A binder for this site faced an awkward mix: a strand surface rich in valine and leucine, which favor nonpolar cover, interrupted by charged side chains that are costly to bury without a partner. The target was the ATP synthase F1 complex delta/epsilon subunit N-terminal domain-containing protein from the Patescibacteria group, and the binder was a nanobody. All structures and binding effects here were predicted by a model, not measured in a laboratory.

Target: MAVQNTFHLVVASVGEKRFDGPAVSVTFPGTDGELTVLAHHEPFVTTLKAGTITIRGGEDGAKNIPIEGGVLEVSGNRAVVLL

Starting binder: QVQLQESGGGLVQPGGSLRLSCAASGRISRNYFLSWFRQAPGKEREFVAVASFLLDKRFYADSVQGRFTVSRDDAKNTVYLQMNSLKPEDTAVYYCAIWHRESDAPSETYWGQGTQVTVSS

Backbone model:
Amino acid sequence: MAVQNTFHLVVASVGEKRFDGPAVSVTFPGTDGELTVLAHHEPFVTTLKAGTITIRGGEDGAKNIPIEGGVLEVSGNRAVVLL
Amino acid sequence: QVQLQESGGGLVQPGGSLRLSCAASGRISRNYFLSWFRQAPGKEREFVAVASFLLDKRFYADSVQGRFTVSRDDAKNTVYLQMNSLKPEDTAVYYCAIWHRESDAPSETYWGQGTQVTVSS
Repeated sequence: MAVQNTFHLVVASVGEKRFDGPAVSVTFPGTDGELTVLAHHEPFVTTLKAGTITIRGGEDGAKNIPIEGGVLEVSGNRAVVLL
Repeated sequence: QVQLQESGGGLVQPGGSLRLSCAASGRISRNYFLSWFRQAPGKEREFVAVASFLLDKRFYADSVQGRFTVSRDDAKNTVYLQMNSLKPEDTAVYYCAIWHRESDAPSETYWGQGTQVTVSS
């Protein structure tokens, strides 16, 4: 009965998919500050600076993806990062 | 399948202008997220500009703010990067990338091959 509120995250660079799957929450190193996205977050777009994307999928701890920068768009219960 | 092709790069004097094109082949909707990146020799790829056509928003790196402008021609499935007041520091290979939100597949990101821009006397 416990329905995890998830959204779909893609993190991609040229020729490589770093992550493609569901997430419960994700923390991004935004250029205007650290930000966390949950399911059904209001639409937005921002830029990312060097840092770590932290992906939390519920029960199995966090996955960390180091990045040198990129761009993030959130809408429609989906998020994409282009590195 | 969508394929991207950048064009419009070249050699230009400081203070000059270039317009880069990112042409998409294949079926593409109006609701895509497009970014321009650049990479100079021996340096990390860096963000230049982004447009969300779904959200009608554009952002630019501080280093290009006020000099570069993103625009789109829907009839040609082409996005442009207008680069004015070019500086030697703008020398790089420029790439476009898109995420197409109308896609069924979670890995529907597309990348161009890059076009060289060289700003030198």

Numbering runs sequentially along each chain, without an antibody scheme. Each trial made substitutions in the reference, the best binder so far.

## Trial 1: L54V

With L54V, the predicted interface was far worse than the reference's. In CDR2, L54 had only grazed target E73 and S75, yet the shorter valine left the binder without a reliable placement. Such light contacts did not explain the loss.

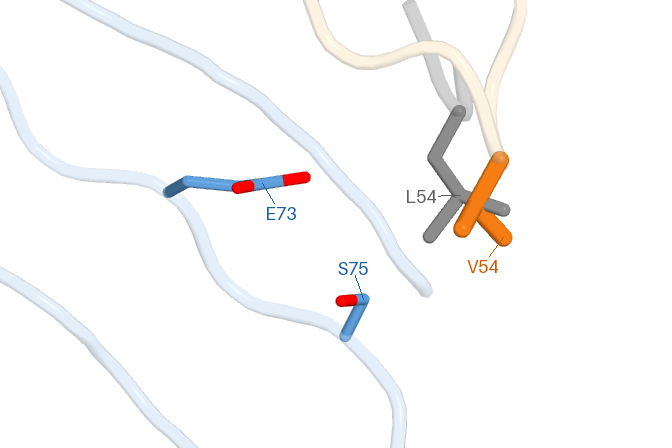
L54V beside target E73 and S75, with the old side chain gray, the new one orange and target residues blue. The close-ups each come from a single predicted structure, whose polar contacts are dashed; the description keeps to bonds found in a majority of the models.

## Trial 2: R101Y+A105E

Consider R101Y+A105E, in CDR3: it hurt predicted binding. R101 had formed a salt bridge with target E73, whereas the neutral tyrosine lay against target R78 and V80. Binder position 105 made no lasting contact either way. Binder F33 also lost contact with target V45, L72 and V80.

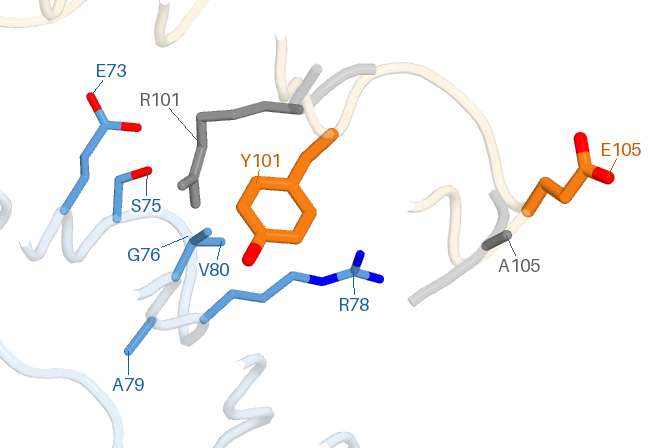
R101Y+A105E with target E73, S75, R78 and V80.

## Trial 3: V50L+S52K

Swapped into the reference, V50L+S52K severely impaired modelled binding. In CDR2, V50 had rested on target V71, while S52 touched target V45 and hydrogen-bonded to target E73. No credible pose remained. Lysine could in principle pair with glutamate, but both replacements were larger and may have crowded the interface.

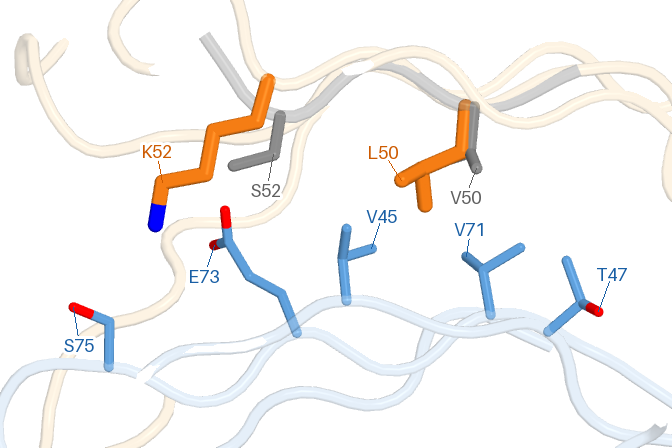
V50L+S52K laid onto the earlier pose, with target V45, V71 and E73.

## Trial 4: R101Y

Owing to R101Y alone, the predicted complex weakened. Tyrosine again gave up the salt bridge to target E73 and leaned on target R78. In these surroundings, the ring apparently did not make up for the lost polar partnership.

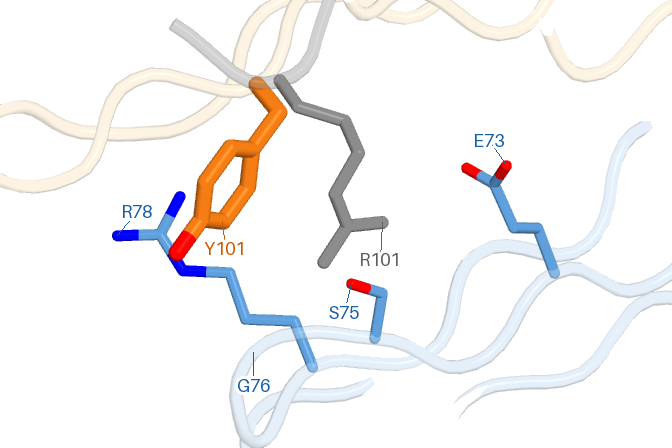
R101Y with target E73, S75 and R78.

## Trial 5: F33D+R101D

F33D+R101D was expected to leave the binder holding the target less tightly. In CDR1, F33 had covered target V45, V71, L72, E73, V80 and L82. The binder now docked differently, with D33 hydrogen-bonding to target T47 and its backbone. Binder D101, deprived of the salt bridge, sat against the like-charged target D32. Two carboxylates probably suited the original nonpolar and acidic patch poorly.

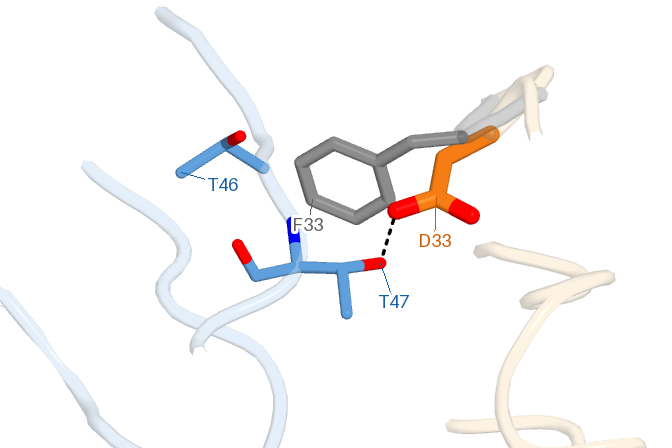
F33D with target T46 and T47, the old binder laid onto the new pose.

## Trial 6: F33Y+L54I+P106L

The model estimated that F33Y+L54I+P106L greatly diminished binding. The variant had no dependable pose. It added a hydroxyl to the ring covering the target's nonpolar patch, altered branching near target E73, and removed the CDR3 proline resting on target H8. Any of these could have been responsible.

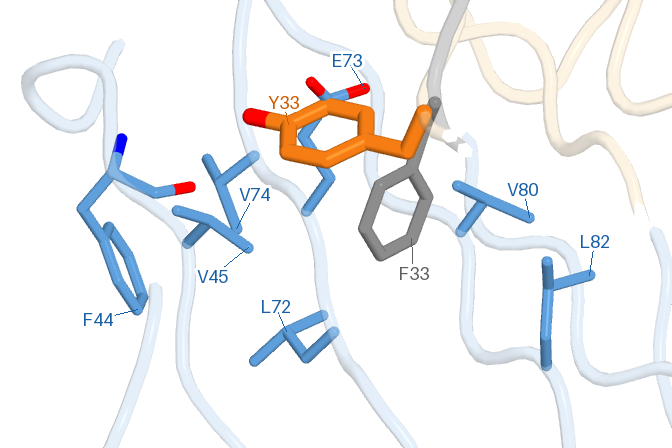
F33Y laid onto the earlier pose, with target V45, E73, V80 and L82.

## Trial 7: S35G+S52G+F59R

With S35G+S52G+F59R, the predicted interface fell far below the reference's. No convincing pose emerged. S35, in CDR1, had only brushed target V71. Glycine at 52 removed the hydroxyl bonded to target E73, and arginine at 59 put a charge where a CDR2 ring had covered target V45, both plausible costs.

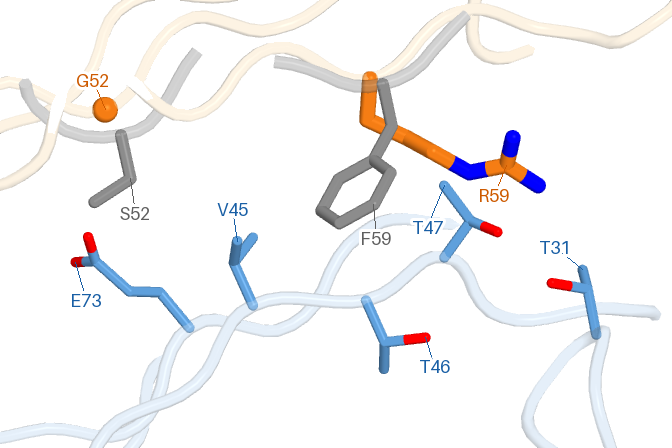
F59R and S52G laid onto the earlier pose, with target V45, T47 and E73.

## Trial 8: F33L+S103Q+D104E

Next came F33L+S103Q+D104E, which helped predicted binding and became the reference. Leucine kept contact with target E73 and L82, a smaller footprint than phenylalanine's. In CDR3, the longer Q103 and E104 just reached target R78, which their predecessors had not steadily touched. A better nonpolar fit or an acid nearer that arginine may have helped, but neither was isolated.

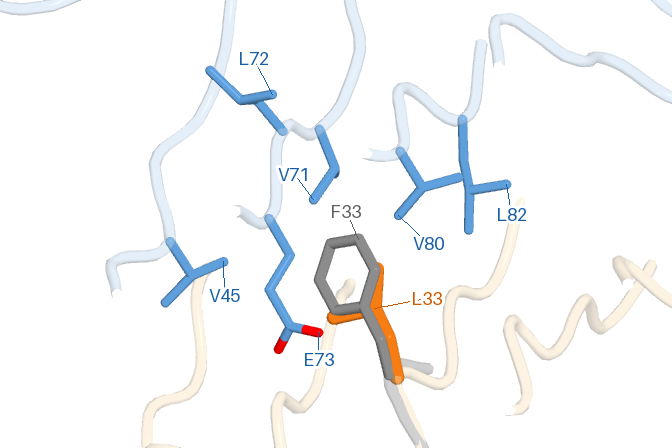
F33L with target V45, V71, E73, V80 and L82.

## Trial 9: S52L

Introduced into the reference, S52L sharply impaired computed binding. The binder lost any reliable placement. Serine had fitted against target V45 while hydrogen-bonding to target E73, and leucine was both bulkier and unable to make that bond. This single substitution suggested a need for a small polar residue.

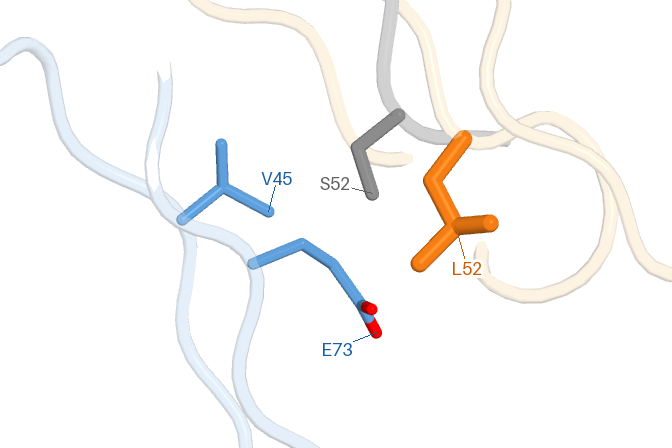
S52L with target V45 and E73.

## Trial 10: S107P+T109R

With S107P+T109R, the modelled complex weakened. Both CDR3 residues had made only light contacts. Proline now packed against target V10, R78 and V80, and arginine hydrogen-bonded to the backbone of target S13 and V14. Binder F37 and W99 also gained contacts, but in the framework F37 lost target L82 and L83, and F47 lost target T47. Those losses may have outweighed the gains.

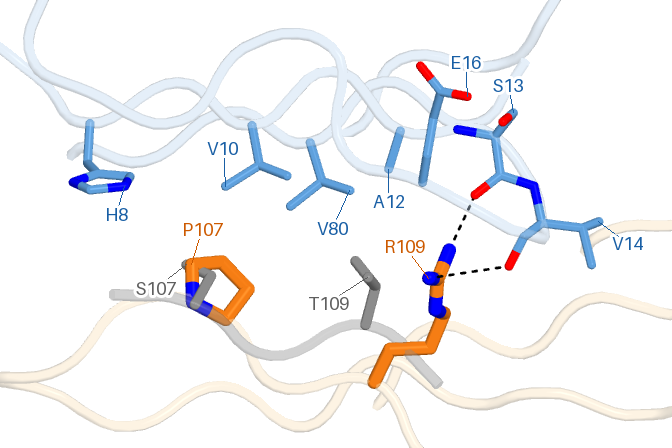
S107P+T109R with target V10, S13, V14 and V80.

## Trial 11: S107T+T109H

S107T+T109H was predicted to leave the binder less tightly bound. T107 met target V80, while H109 merely skimmed target S13, V14 and G15. Binder F37 and F47 again lost target L82 and T47, respectively, and binder R101 lost the hydrogen bond it by then made to target S75. Both trials hinted that enlarging position 109 unsettled the framework.

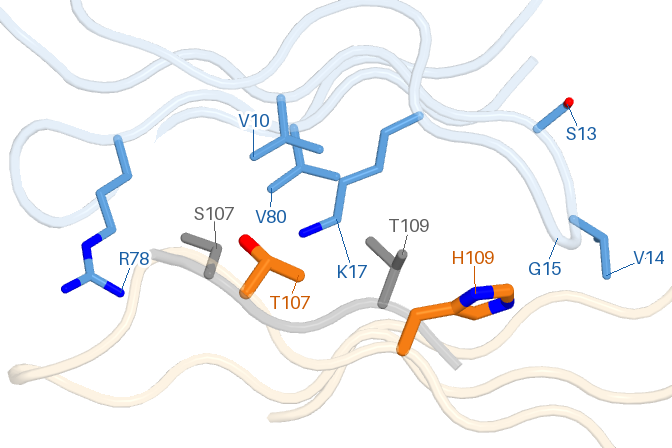
S107T+T109H with target S13, V14, G15 and V80.

## Trial 12: E102P

The model estimated that E102P boosted binding, and it was kept. In CDR3, E102 had hydrogen-bonded through its backbone to target R78, which proline only brushed. The contacts did not explain the gain, though proline may have stiffened the loop in a useful shape.

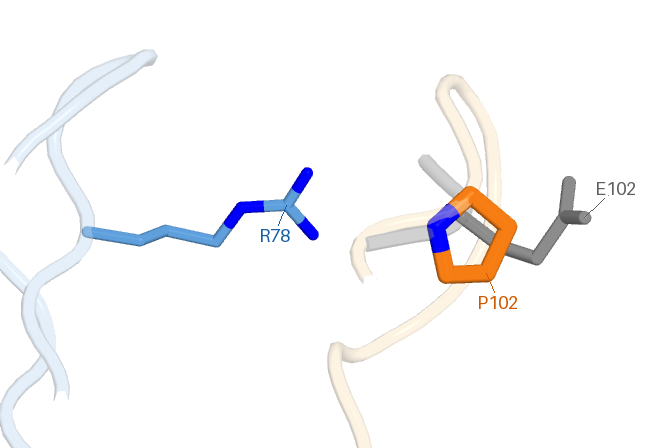
E102P with target R78.

## Trial 13: S35G+L55P

For S35G+L55P, the predicted interface was much poorer than the reference's. No trustworthy pose was found. S35 had lightly touched target V71 and L82, while L55, in CDR2, had covered target P43, F44 and V45. Proline could have reduced that cover and bent the loop, although glycine's role remained unresolved.

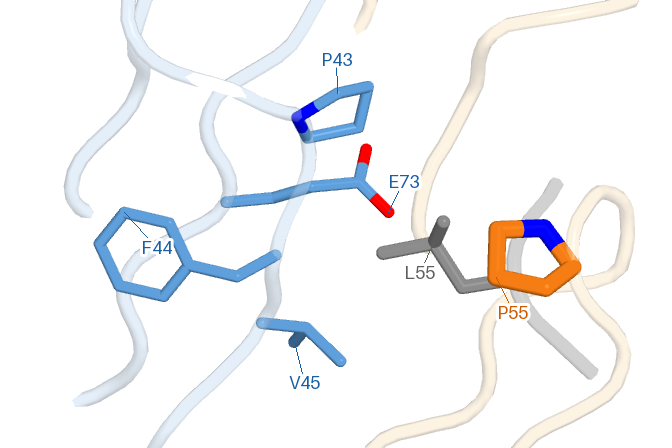
L55P laid onto the earlier pose, with target P43, F44 and V45.

## Trial 14: W99V+R101Y

Now take W99V+R101Y: it helped predicted binding and was carried forward. In CDR3, W99 had spread over target E73, R78, A79 and V80, whereas valine sat on target V80 and L82. Y101 replaced arginine's hydrogen bond to target S75 with one to target E73, and packed against both E73 and R78. Binder P106 and T109 settled onto target H8 and A12, respectively.

Since R101Y alone had scored below an earlier reference, removing tryptophan may have made room for tyrosine, although the intervening substitutions could also have mattered.

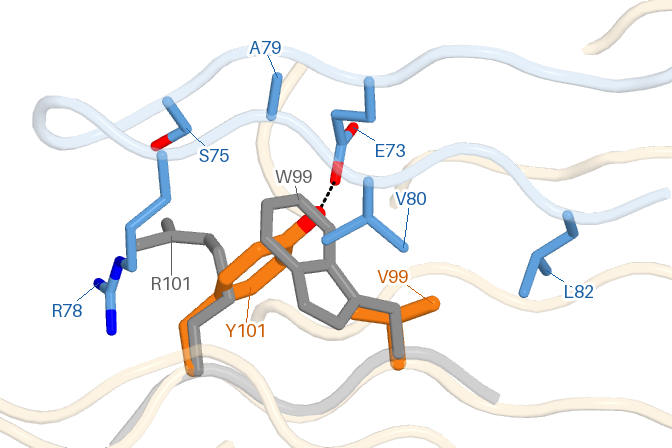
W99V+R101Y with target E73, R78, V80 and L82.

## Trial 15: S52F+Y101D+S107R

Placed in the reference, S52F+Y101D+S107R badly impaired predicted binding. The pose became unreliable. Both binder hydrogen bonds to target E73 from positions 52 and 101 were removed, one replaced by a bulky ring and the other by a like charge. Arginine at 107, where serine had grazed target V10, R78 and V80, may have added repulsion.

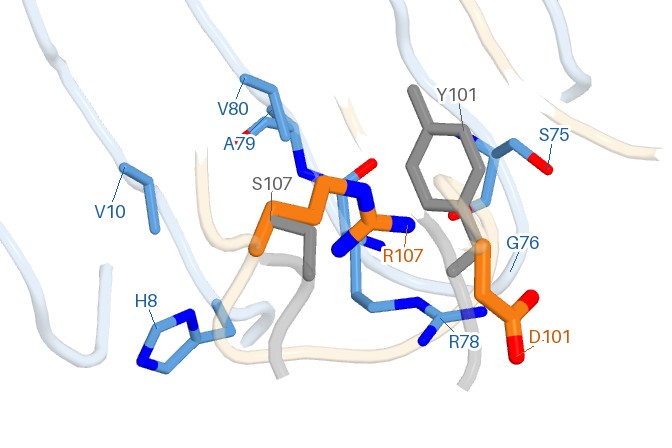
S107R and Y101D laid onto the earlier pose, with target V10, R78 and V80.

## Trial 16: Y32A+L54V

Owing to Y32A+L54V, the predicted complex strengthened, and both were kept. Binder position 32, in CDR1, made no steady contact before or after. V54 packed against target E73, which leucine had only grazed. Binder F37, E44 and Y101 gained contacts with target G70, E68 and V80, respectively. Because L54V had fared so poorly in the starting binder, its effect apparently depended on Y32A or on substitutions kept since.

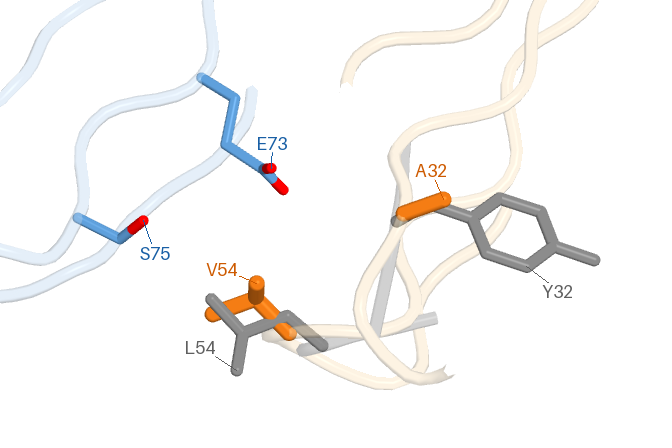
Y32A+L54V with target E73 and S75.

## The resulting design

The best design was Y32A+F33L+L54V+W99V+R101Y+E102P+S103Q+D104E, with a confidently modelled interface and far better predicted binding than the start.

Final binder: QVQLQESGGGLVQPGGSLRLSCAASGRISRNALLSWFRQAPGKEREFVAVASFVLDKRFYADSVQGRFTVSRDDAKNTVYLQMNSLKPEDTAVYYCAIVHYPQEAPSETYWGQGTQVTVSS

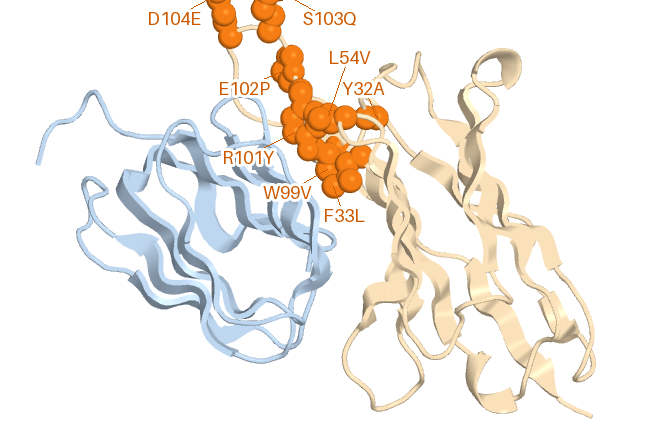
The final complex, target pale blue and binder pale orange, with side chains that differ from the start as orange spheres.

## What the target wants

The predictions favored uncharged hydrogen-bond donors for target E73: a small serine at binder position 52 and, alongside V99, a tyrosine at 101. Compact nonpolar binder residues at 33, 54 and 99 suited the patch around target E73, V80 and L82 in combination. Proline was favored at binder position 102, and in the final model its backbone and that of binder A105 hydrogen-bonded to target R78.

Nonpolar cover completed the interface: binder L55 and F59 over target V45, binder F47 and V50 over target V71, and binder F37 and W111 over target L82.

The predictions argued against replacing binder S52 and, less conclusively because these came in combinations, against aspartate at 33 or 101, proline at 55, and larger residues at 107 and 109.